The target is an XRE family transcriptional regulator from Lacticaseibacillus.

Target sequence: MAEKDQISAFSREIIDFQRKNHLTDTEMALNSHVSVEHIHNIKSMREMPDSSVVATLKDYMEHKPSGK

Starting nanobody, numbered sequentially along the chain: EVQLLESGGGEVQPGGSLRLSCAASGFTFDPYASSWYRQAPGKQREWVSTIYVNGKTKYAESVKGRFTISRDNAKNTLYLQMSSLRAEDTAVYYCAKYSLEYDPETGDDDLKVYWGQGTLVTVKP

A model of the two together, with the target as the first chain:
Amino acid sequence: MAEKDQISAFSREIIDFQRKNHLTDTEMALNSHVSVEHIHNIKSMREMPDSSVVATLKDYMEHKPSGK
Amino acid sequence: EVQLLESGGGEVQPGGSLRLSCAASGFTFDPYASSWYRQAPGKQREWVSTIYVNGKTKYAESVKGRFTISRDNAKNTLYLQMSSLRAEDTAVYYCAKYSLEYDPETGDDDLKVYWGQGTLVTVKP
């Protein structure tokens, strides 16, 4: 059952977060201060996210952007 | 139709080397990351290595220093060079290709993974 520890786990976390919060790449970029290109390339598994980008996006997602 | 076809598996002595290949058709490796996974008998499929669009690579700790992932975009082929093989490397090896695709049924993007059929690597005891 544990088909986890996937190299794609962070990409899926972003996809799920955007789905739950109805966010576009543009909206997430504006709110997190990470470029649209980085967000899209990480989601699509085109780019390996560096540790600073991961930390920035995780901090953003933890502080929940959803309006009231 | 997207198809991935692995080859190069076989039997090898401990300490030996093999090179696995994964040929793609109906799809190119170039715009997406690609990975090798493996599944030993009775175990879950586990990640082995990934090569990203820009050529950066990552490896599972258990294979780091022994395996090298590469790709040849002109041949649309992904490779895994394995050396210093051990009994615990025995598994069916699968190549995988990621694709972010719009799913019209849900109205959202989804990260799809395309798998090959697998090639068996057996490292003799």

All structures and binding changes here are computed, not measured, and reflect how a structure prediction model rates each variant's interface.

The first step puts glutamate in place of both Asp109 and Asp110 in the binder's CDR3 and is predicted to boost binding. Residue 109 keeps its backbone hydrogen bond to target Arg19 and gains a salt bridge with target Lys43, which may outweigh its new proximity to the target's negative Asp25. Residue 110 goes from grazing Arg19 to having no consistent contact. This variant becomes the parent, the design on which further mutations are made.

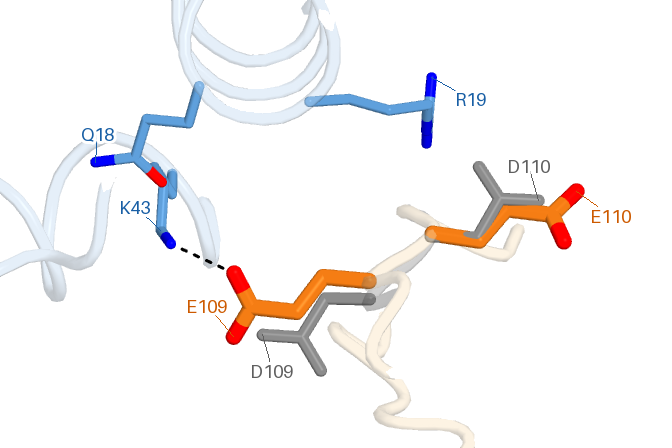
Glutamate in place of Asp109 and Asp110 near target Gln18, Arg19 and Lys43, with old side chains gray, new ones orange and target residues blue. Dashes in these pictures mark polar contacts in a single prediction; the text goes by what most predictions agree on, which may be fewer bonds.

Methionine in place of Tyr52, with histidine in place of Leu111, is expected to reduce affinity sharply. In the parent, Tyr52 rests against target Glu47 and Met48, and Leu111 against target Arg12, Ser44 and Met45. The model cannot place the variant reliably, so lost packing is only a possible cause.

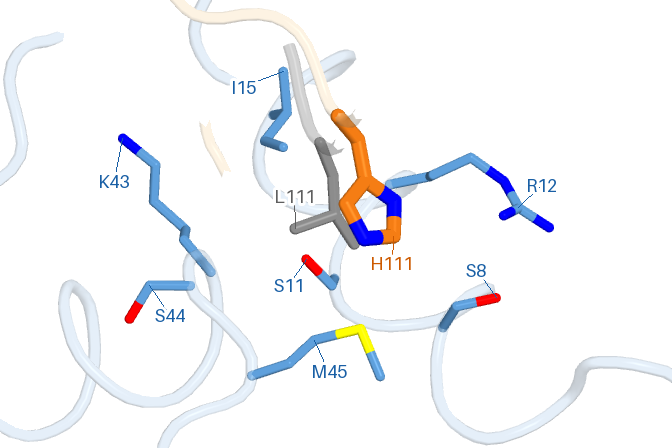
Histidine in place of Leu111, among target Arg12, Ser44 and Met45.

With valine in place of Tyr52 and proline in place of Tyr98, the design comes out far behind in the prediction. No dependable binding arrangement emerges. The parent's Tyr98 lies against target Met45, and proline might both remove that contact and distort the base of CDR3, though its effect cannot be separated from valine's.

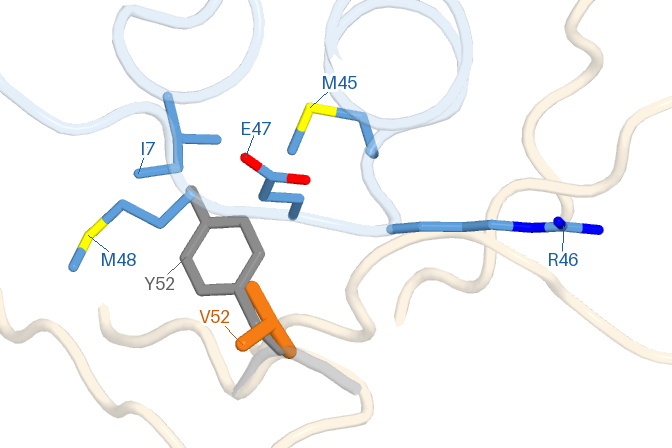
Valine in place of Tyr52, overlaid on the parent's pose beside target Ile7, Glu47 and Met48.

Histidine in place of Pro31 and glutamine in place of Leu111 are predicted to diminish binding greatly. His31 turns a faint contact with target Arg46 into a backbone hydrogen bond. Gln111 hydrogen-bonds to target Ser8 and Arg12 but gives up leucine's packing against Ser44 and Met45, while binder Tyr32 and Ala33 also lose contacts. The added polar bonds seem a poor exchange for nonpolar packing.

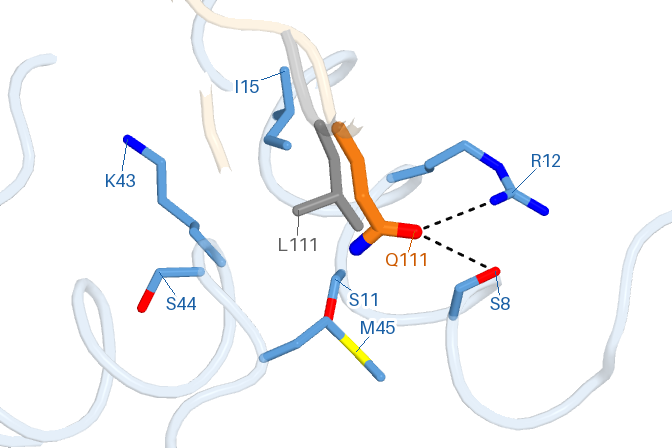
Glutamine in place of Leu111, with target Ser8, Arg12, Ser44 and Met45.

A variant with methionine in place of Lys56 and isoleucine in place of Tyr98 is less likely to bind, by the model. Residue 56 still meets target Met48, and residue 98 still meets target Met45. The backbone hydrogen bond between binder Ala33 and Met45 disappears, but the contacts otherwise explain little.

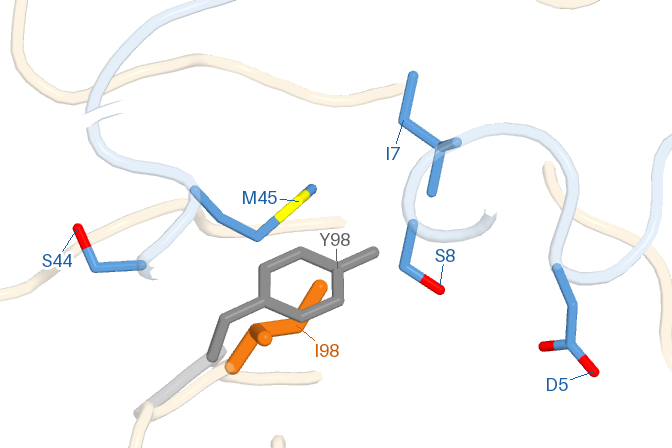
Isoleucine in place of Tyr98, near target Asp5, Ser8 and Met45.

Isoleucine in place of both Tyr98 and Leu100 is expected to reduce affinity severely. The parent's Leu100 nestles against target Ile15, Lys43 and Ser44. Isoleucine branches closer to the backbone and may fit either site differently, but the modelled complex is too uncertain to show how.

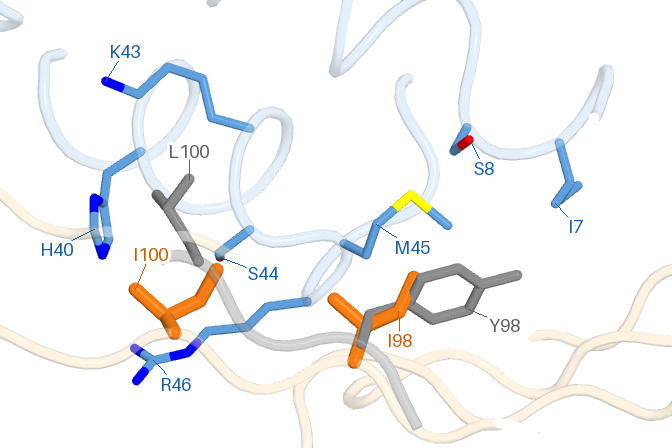
Isoleucine in place of Tyr98 and Leu100, overlaid on the parent's pose near target Lys43, Ser44 and Met45.

Serine in place of Thr50, together with valine in place of Tyr98, comes out well behind in the prediction. Lacking threonine's methyl group, Ser50 only brushes target Ile7, which binder Tyr52 now contacts. Val98 still reaches target Met45, but binder Leu111 loses target Ser44. The two smaller side chains probably leave a looser interface.

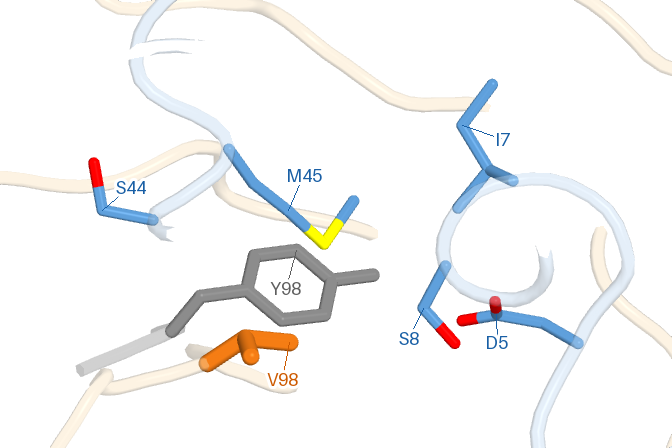
Valine in place of Tyr98, near target Ile7, Ser44 and Met45.

The next step, serine in place of Leu100 and aspartate in place of Glu109, is predicted to diminish binding greatly. Ser100 keeps target Ser44 but loses Ile15 and Lys43, and Asp109 forms neither the hydrogen bond to target Arg19 nor the salt bridge. New hydrogen bonds from the binder's framework to target Gln6 and Ile7 apparently cannot compensate.

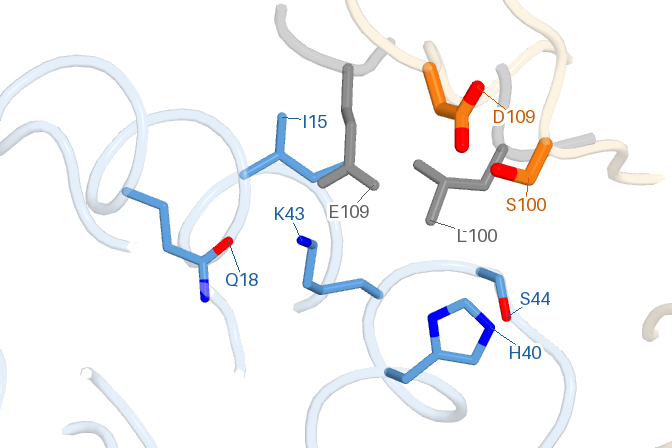
Serine in place of Leu100 and aspartate in place of Glu109, with target Ile15, Lys43 and Ser44.

Aspartate in place of Pro31, in CDR1, is expected to enhance affinity. Where proline only skims target Arg46, Asp31 makes a backbone hydrogen bond to it, although binder Tyr32 loses its contact with Arg46 and binder Ala33 its bond to target Met45. A freer backbone or a negative charge near the arginine may account for the gain. This design is the new parent.

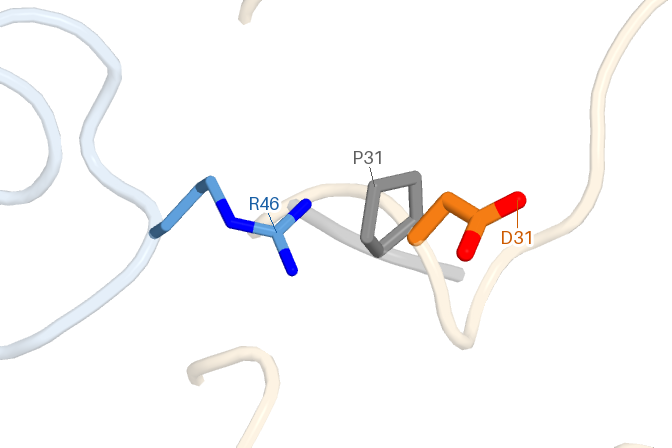
Aspartate in place of Pro31, beside target Arg46.

With threonine in place of Leu100 and glutamine in place of Leu111, the nanobody is far less likely to bind, by the model. It finds no convincing position on the target. Both leucines normally cover the target's helices around Arg12, Ile15 and Ser44, and more polar side chains plausibly do this less well.

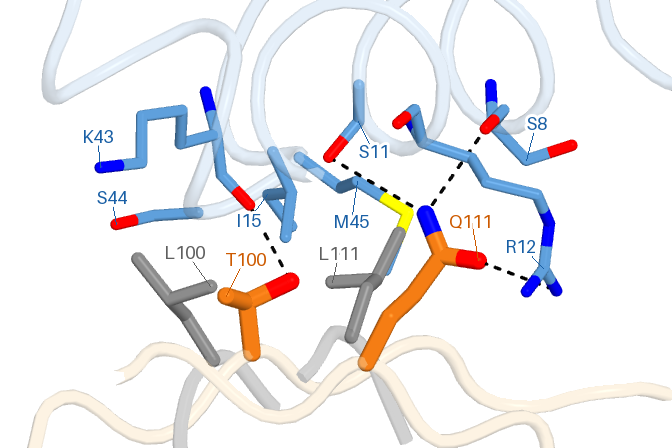
Threonine in place of Leu100 and glutamine in place of Leu111, with target Arg12, Ile15 and Ser44.

Lysine in place of Val113 comes out behind in the prediction. Valine makes only glancing contact with target Glu3 and Arg12, whereas lysine forms a salt bridge with target Asp5, and binder Ala33 regains its bond to target Met45. These gains do not explain the result, a reminder that a new salt bridge need not improve a design.

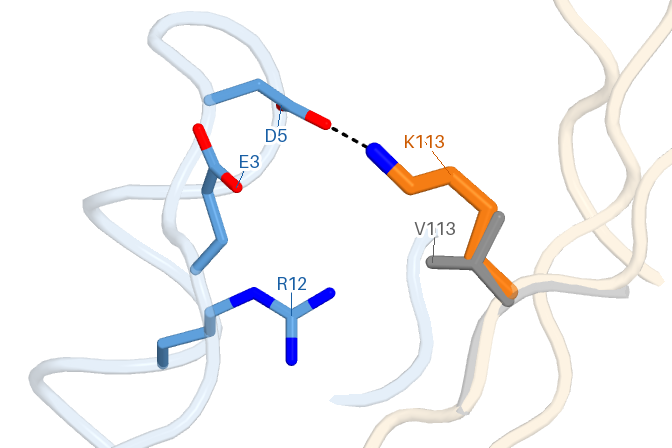
Lysine in place of Val113, near target Glu3, Asp5 and Arg12.

Leucine in place of Asp108 is predicted to diminish binding. Either side chain lies against target Arg19. Elsewhere, binder Tyr32 and Ala33 gain contacts while binder Tyr52 loses target Met45. Removing a negative charge beside an arginine could cost something, but the contacts give no clear answer.

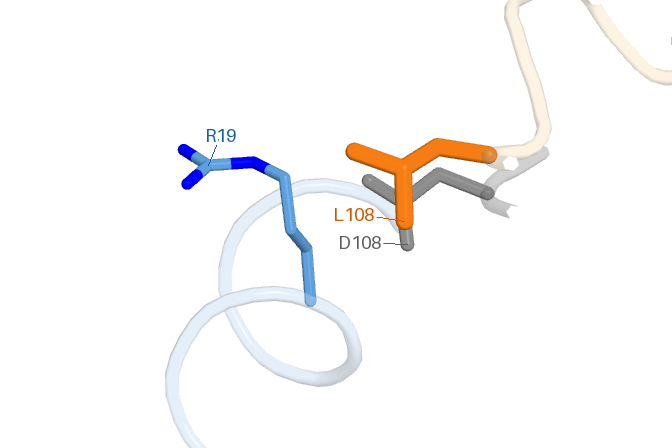
Leucine in place of Asp108, beside target Arg19.

Glutamine in place of Leu100 is expected to reduce affinity sharply. Gln100 retains target Ser44 but lets go of Ile15 and Lys43, and binder Glu109 loses its salt bridge to that lysine, even as CDR1 gains contacts. As the only mutation, it points to leucine's nonpolar fit as important here.

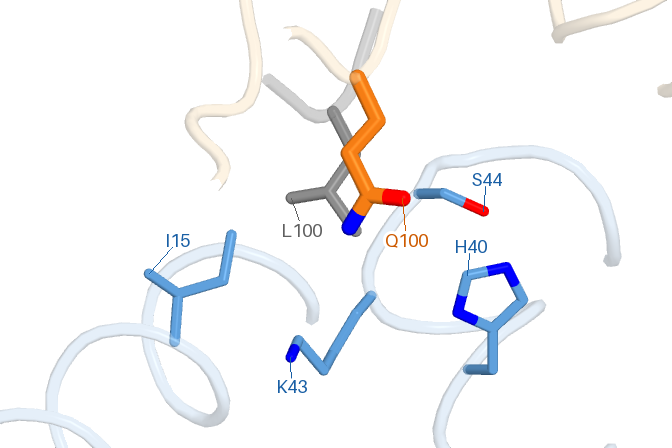
Glutamine in place of Leu100, with target Ile15, His40, Lys43 and Ser44.

Tryptophan in place of Leu111 leaves the design much less likely to bind, by the model, and no reliable complex is predicted. The space leucine fills between target Arg12, Ser44 and Met45 may be too small for an indole ring, suggesting that size matters here as well as hydrophobicity.

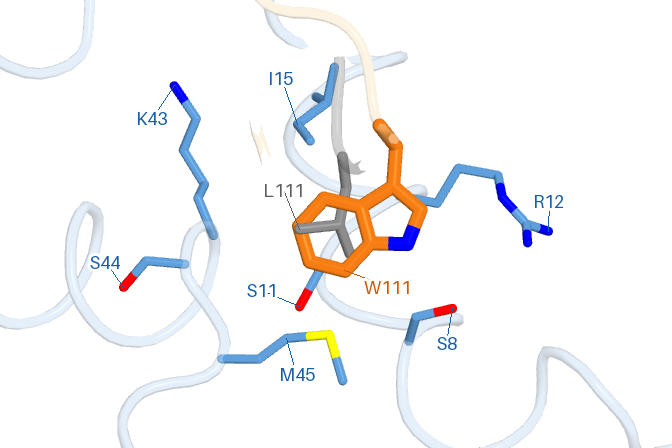
Tryptophan in place of Leu111, among target Ser8, Arg12, Ser44 and Met45.

Valine in place of Tyr52, paired with arginine in place of Tyr102, comes out ahead in the prediction. Val52 keeps target Arg46, Glu47 and Met48 and trades Met45 for Ile7, while residue 102 has no lasting contact in either form. Binder Trp47 settles against target Glu3, Lys4 and Asp5, and binder Asp31 and Tyr37 lose hydrogen bonds. The compact valine may allow closer seating, though an indirect contribution from arginine is possible. Both mutations pass into the new parent, and the result casts suspicion on proline in the earlier pairing with Val52.

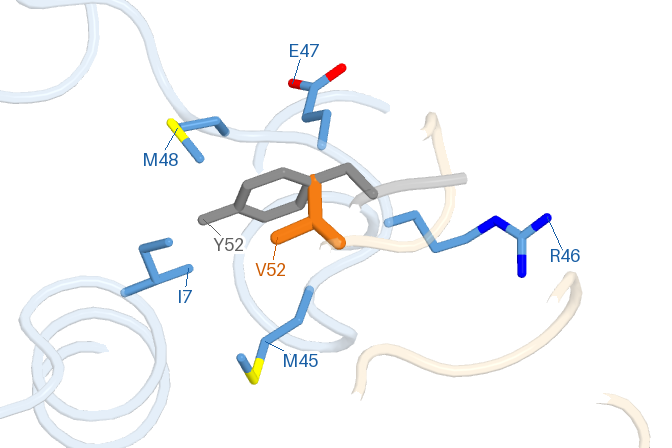
Valine in place of Tyr52, with target Ile7, Arg46, Glu47 and Met48.

Asparagine in place of Lys58 and phenylalanine in place of Asp108 leave predicted binding about the same. Lysine's hydrogen bond to target Gln6 and packing against Ile7 give way to a light touch on Met48, and binder Thr50 also loses Ile7. Phe108 stays against target Arg19. Either the lost contacts are dispensable or the mutations offset each other. The parent is retained.

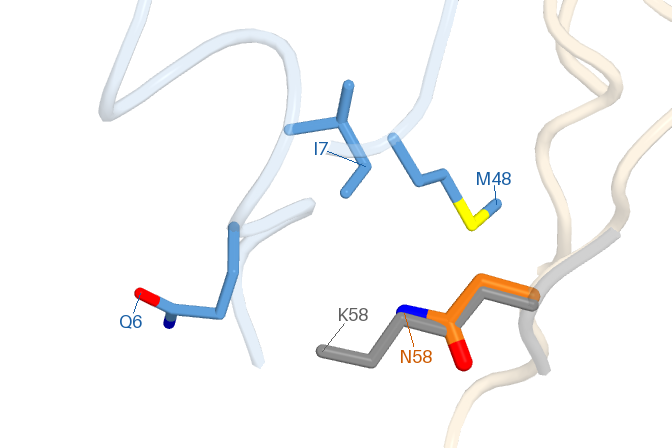
Asparagine in place of Lys58, near target Gln6, Ile7 and Met48.

Leucine in place of Val53, with aspartate in place of Glu109, is predicted to diminish binding. Leu53 keeps valine's contacts and adds a backbone hydrogen bond with target Arg46. Asp109 this time preserves the bonds to target Arg19 and Lys43 and adds packing against Ile15 and Lys43. The contacts do not account for the decline.

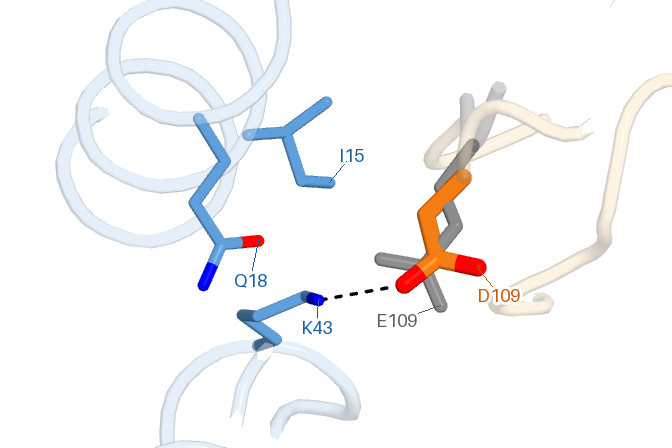
Aspartate in place of Glu109, with target Ile15, Gln18 and Lys43.

With tryptophan in place of Val52 and arginine in place of Glu109, the design comes out far behind in the prediction. Arg109 loses the bond to target Arg19 and sets a positive charge beside target Lys43, likely turning attraction into repulsion. Trp52 still lies against target Ile7, Glu47 and Met48, but the binder shifts and its Trp47 leaves target Glu3, Lys4 and Asp5.

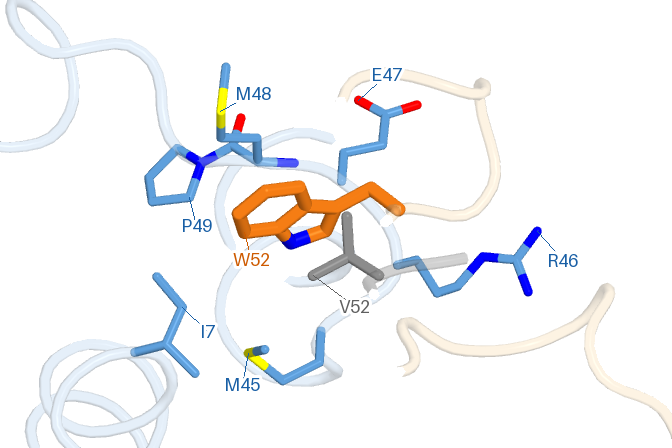
Tryptophan in place of Val52, with target Ile7, Met45, Glu47 and Met48.

Phenylalanine in place of Asn54 is expected to reduce affinity greatly. Asn54 shares a backbone hydrogen bond with target Arg46 and rests on Glu47, whereas Phe54 merely grazes target Asn41 and Arg46. Binder Trp47 also moves from target Glu3, Lys4 and Asp5 to Ile7. The bulky ring probably keeps CDR2 from lying closely along the target's loop.

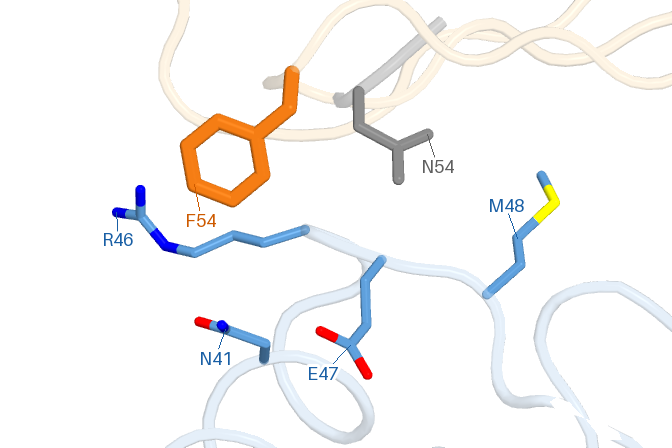
Phenylalanine in place of Asn54, near target Asn41, Arg46 and Glu47.

The best design overall carries aspartate in place of Pro31, valine in place of Tyr52, arginine in place of Tyr102, and glutamate in place of Asp109 and Asp110. It comes out far ahead of the starting nanobody in the prediction, and its interface is modelled with confidence.

Its sequence: EVQLLESGGGEVQPGGSLRLSCAASGFTFDDYASSWYRQAPGKQREWVSTIVVNGKTKYAESVKGRFTISRDNAKNTLYLQMSSLRAEDTAVYYCAKYSLERDPETGDEELKVYWGQGTLVTVKP

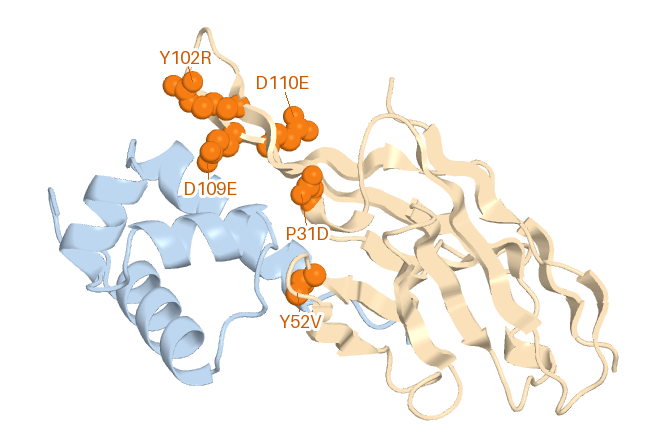
The whole final complex, with the target pale blue, the binder pale orange and side chains that differ from the start as orange spheres.

Against this target, the predictions favor a CDR3 with leucine at 100, covering target Ile15, Lys43 and Ser44, and leucine at 111, covering target Ser8, Arg12 and Met45. They also favor Tyr98, which in the best design packs against target Met45 and hydrogen-bonds to Asp5. Every variant replacing it falls behind, though each carries a second mutation. An acidic residue at binder position 109, preferably glutamate, complements target Lys43.

In CDR2, the predictions favor compact side chains, with Val52 against target Ile7 and the loop from Arg46 to Met48, and Val53 and Asn54 pairing backbone to backbone with target Met45 and Arg46. Aspartate is preferred to proline at binder position 31, although its hydrogen bond does not persist in the best design. The changes to avoid in the binder, by the model, are polar residues at 100 or 111, large rings at 54 or 111, lysine at 113, leucine at 108 and probably a positive charge at 109.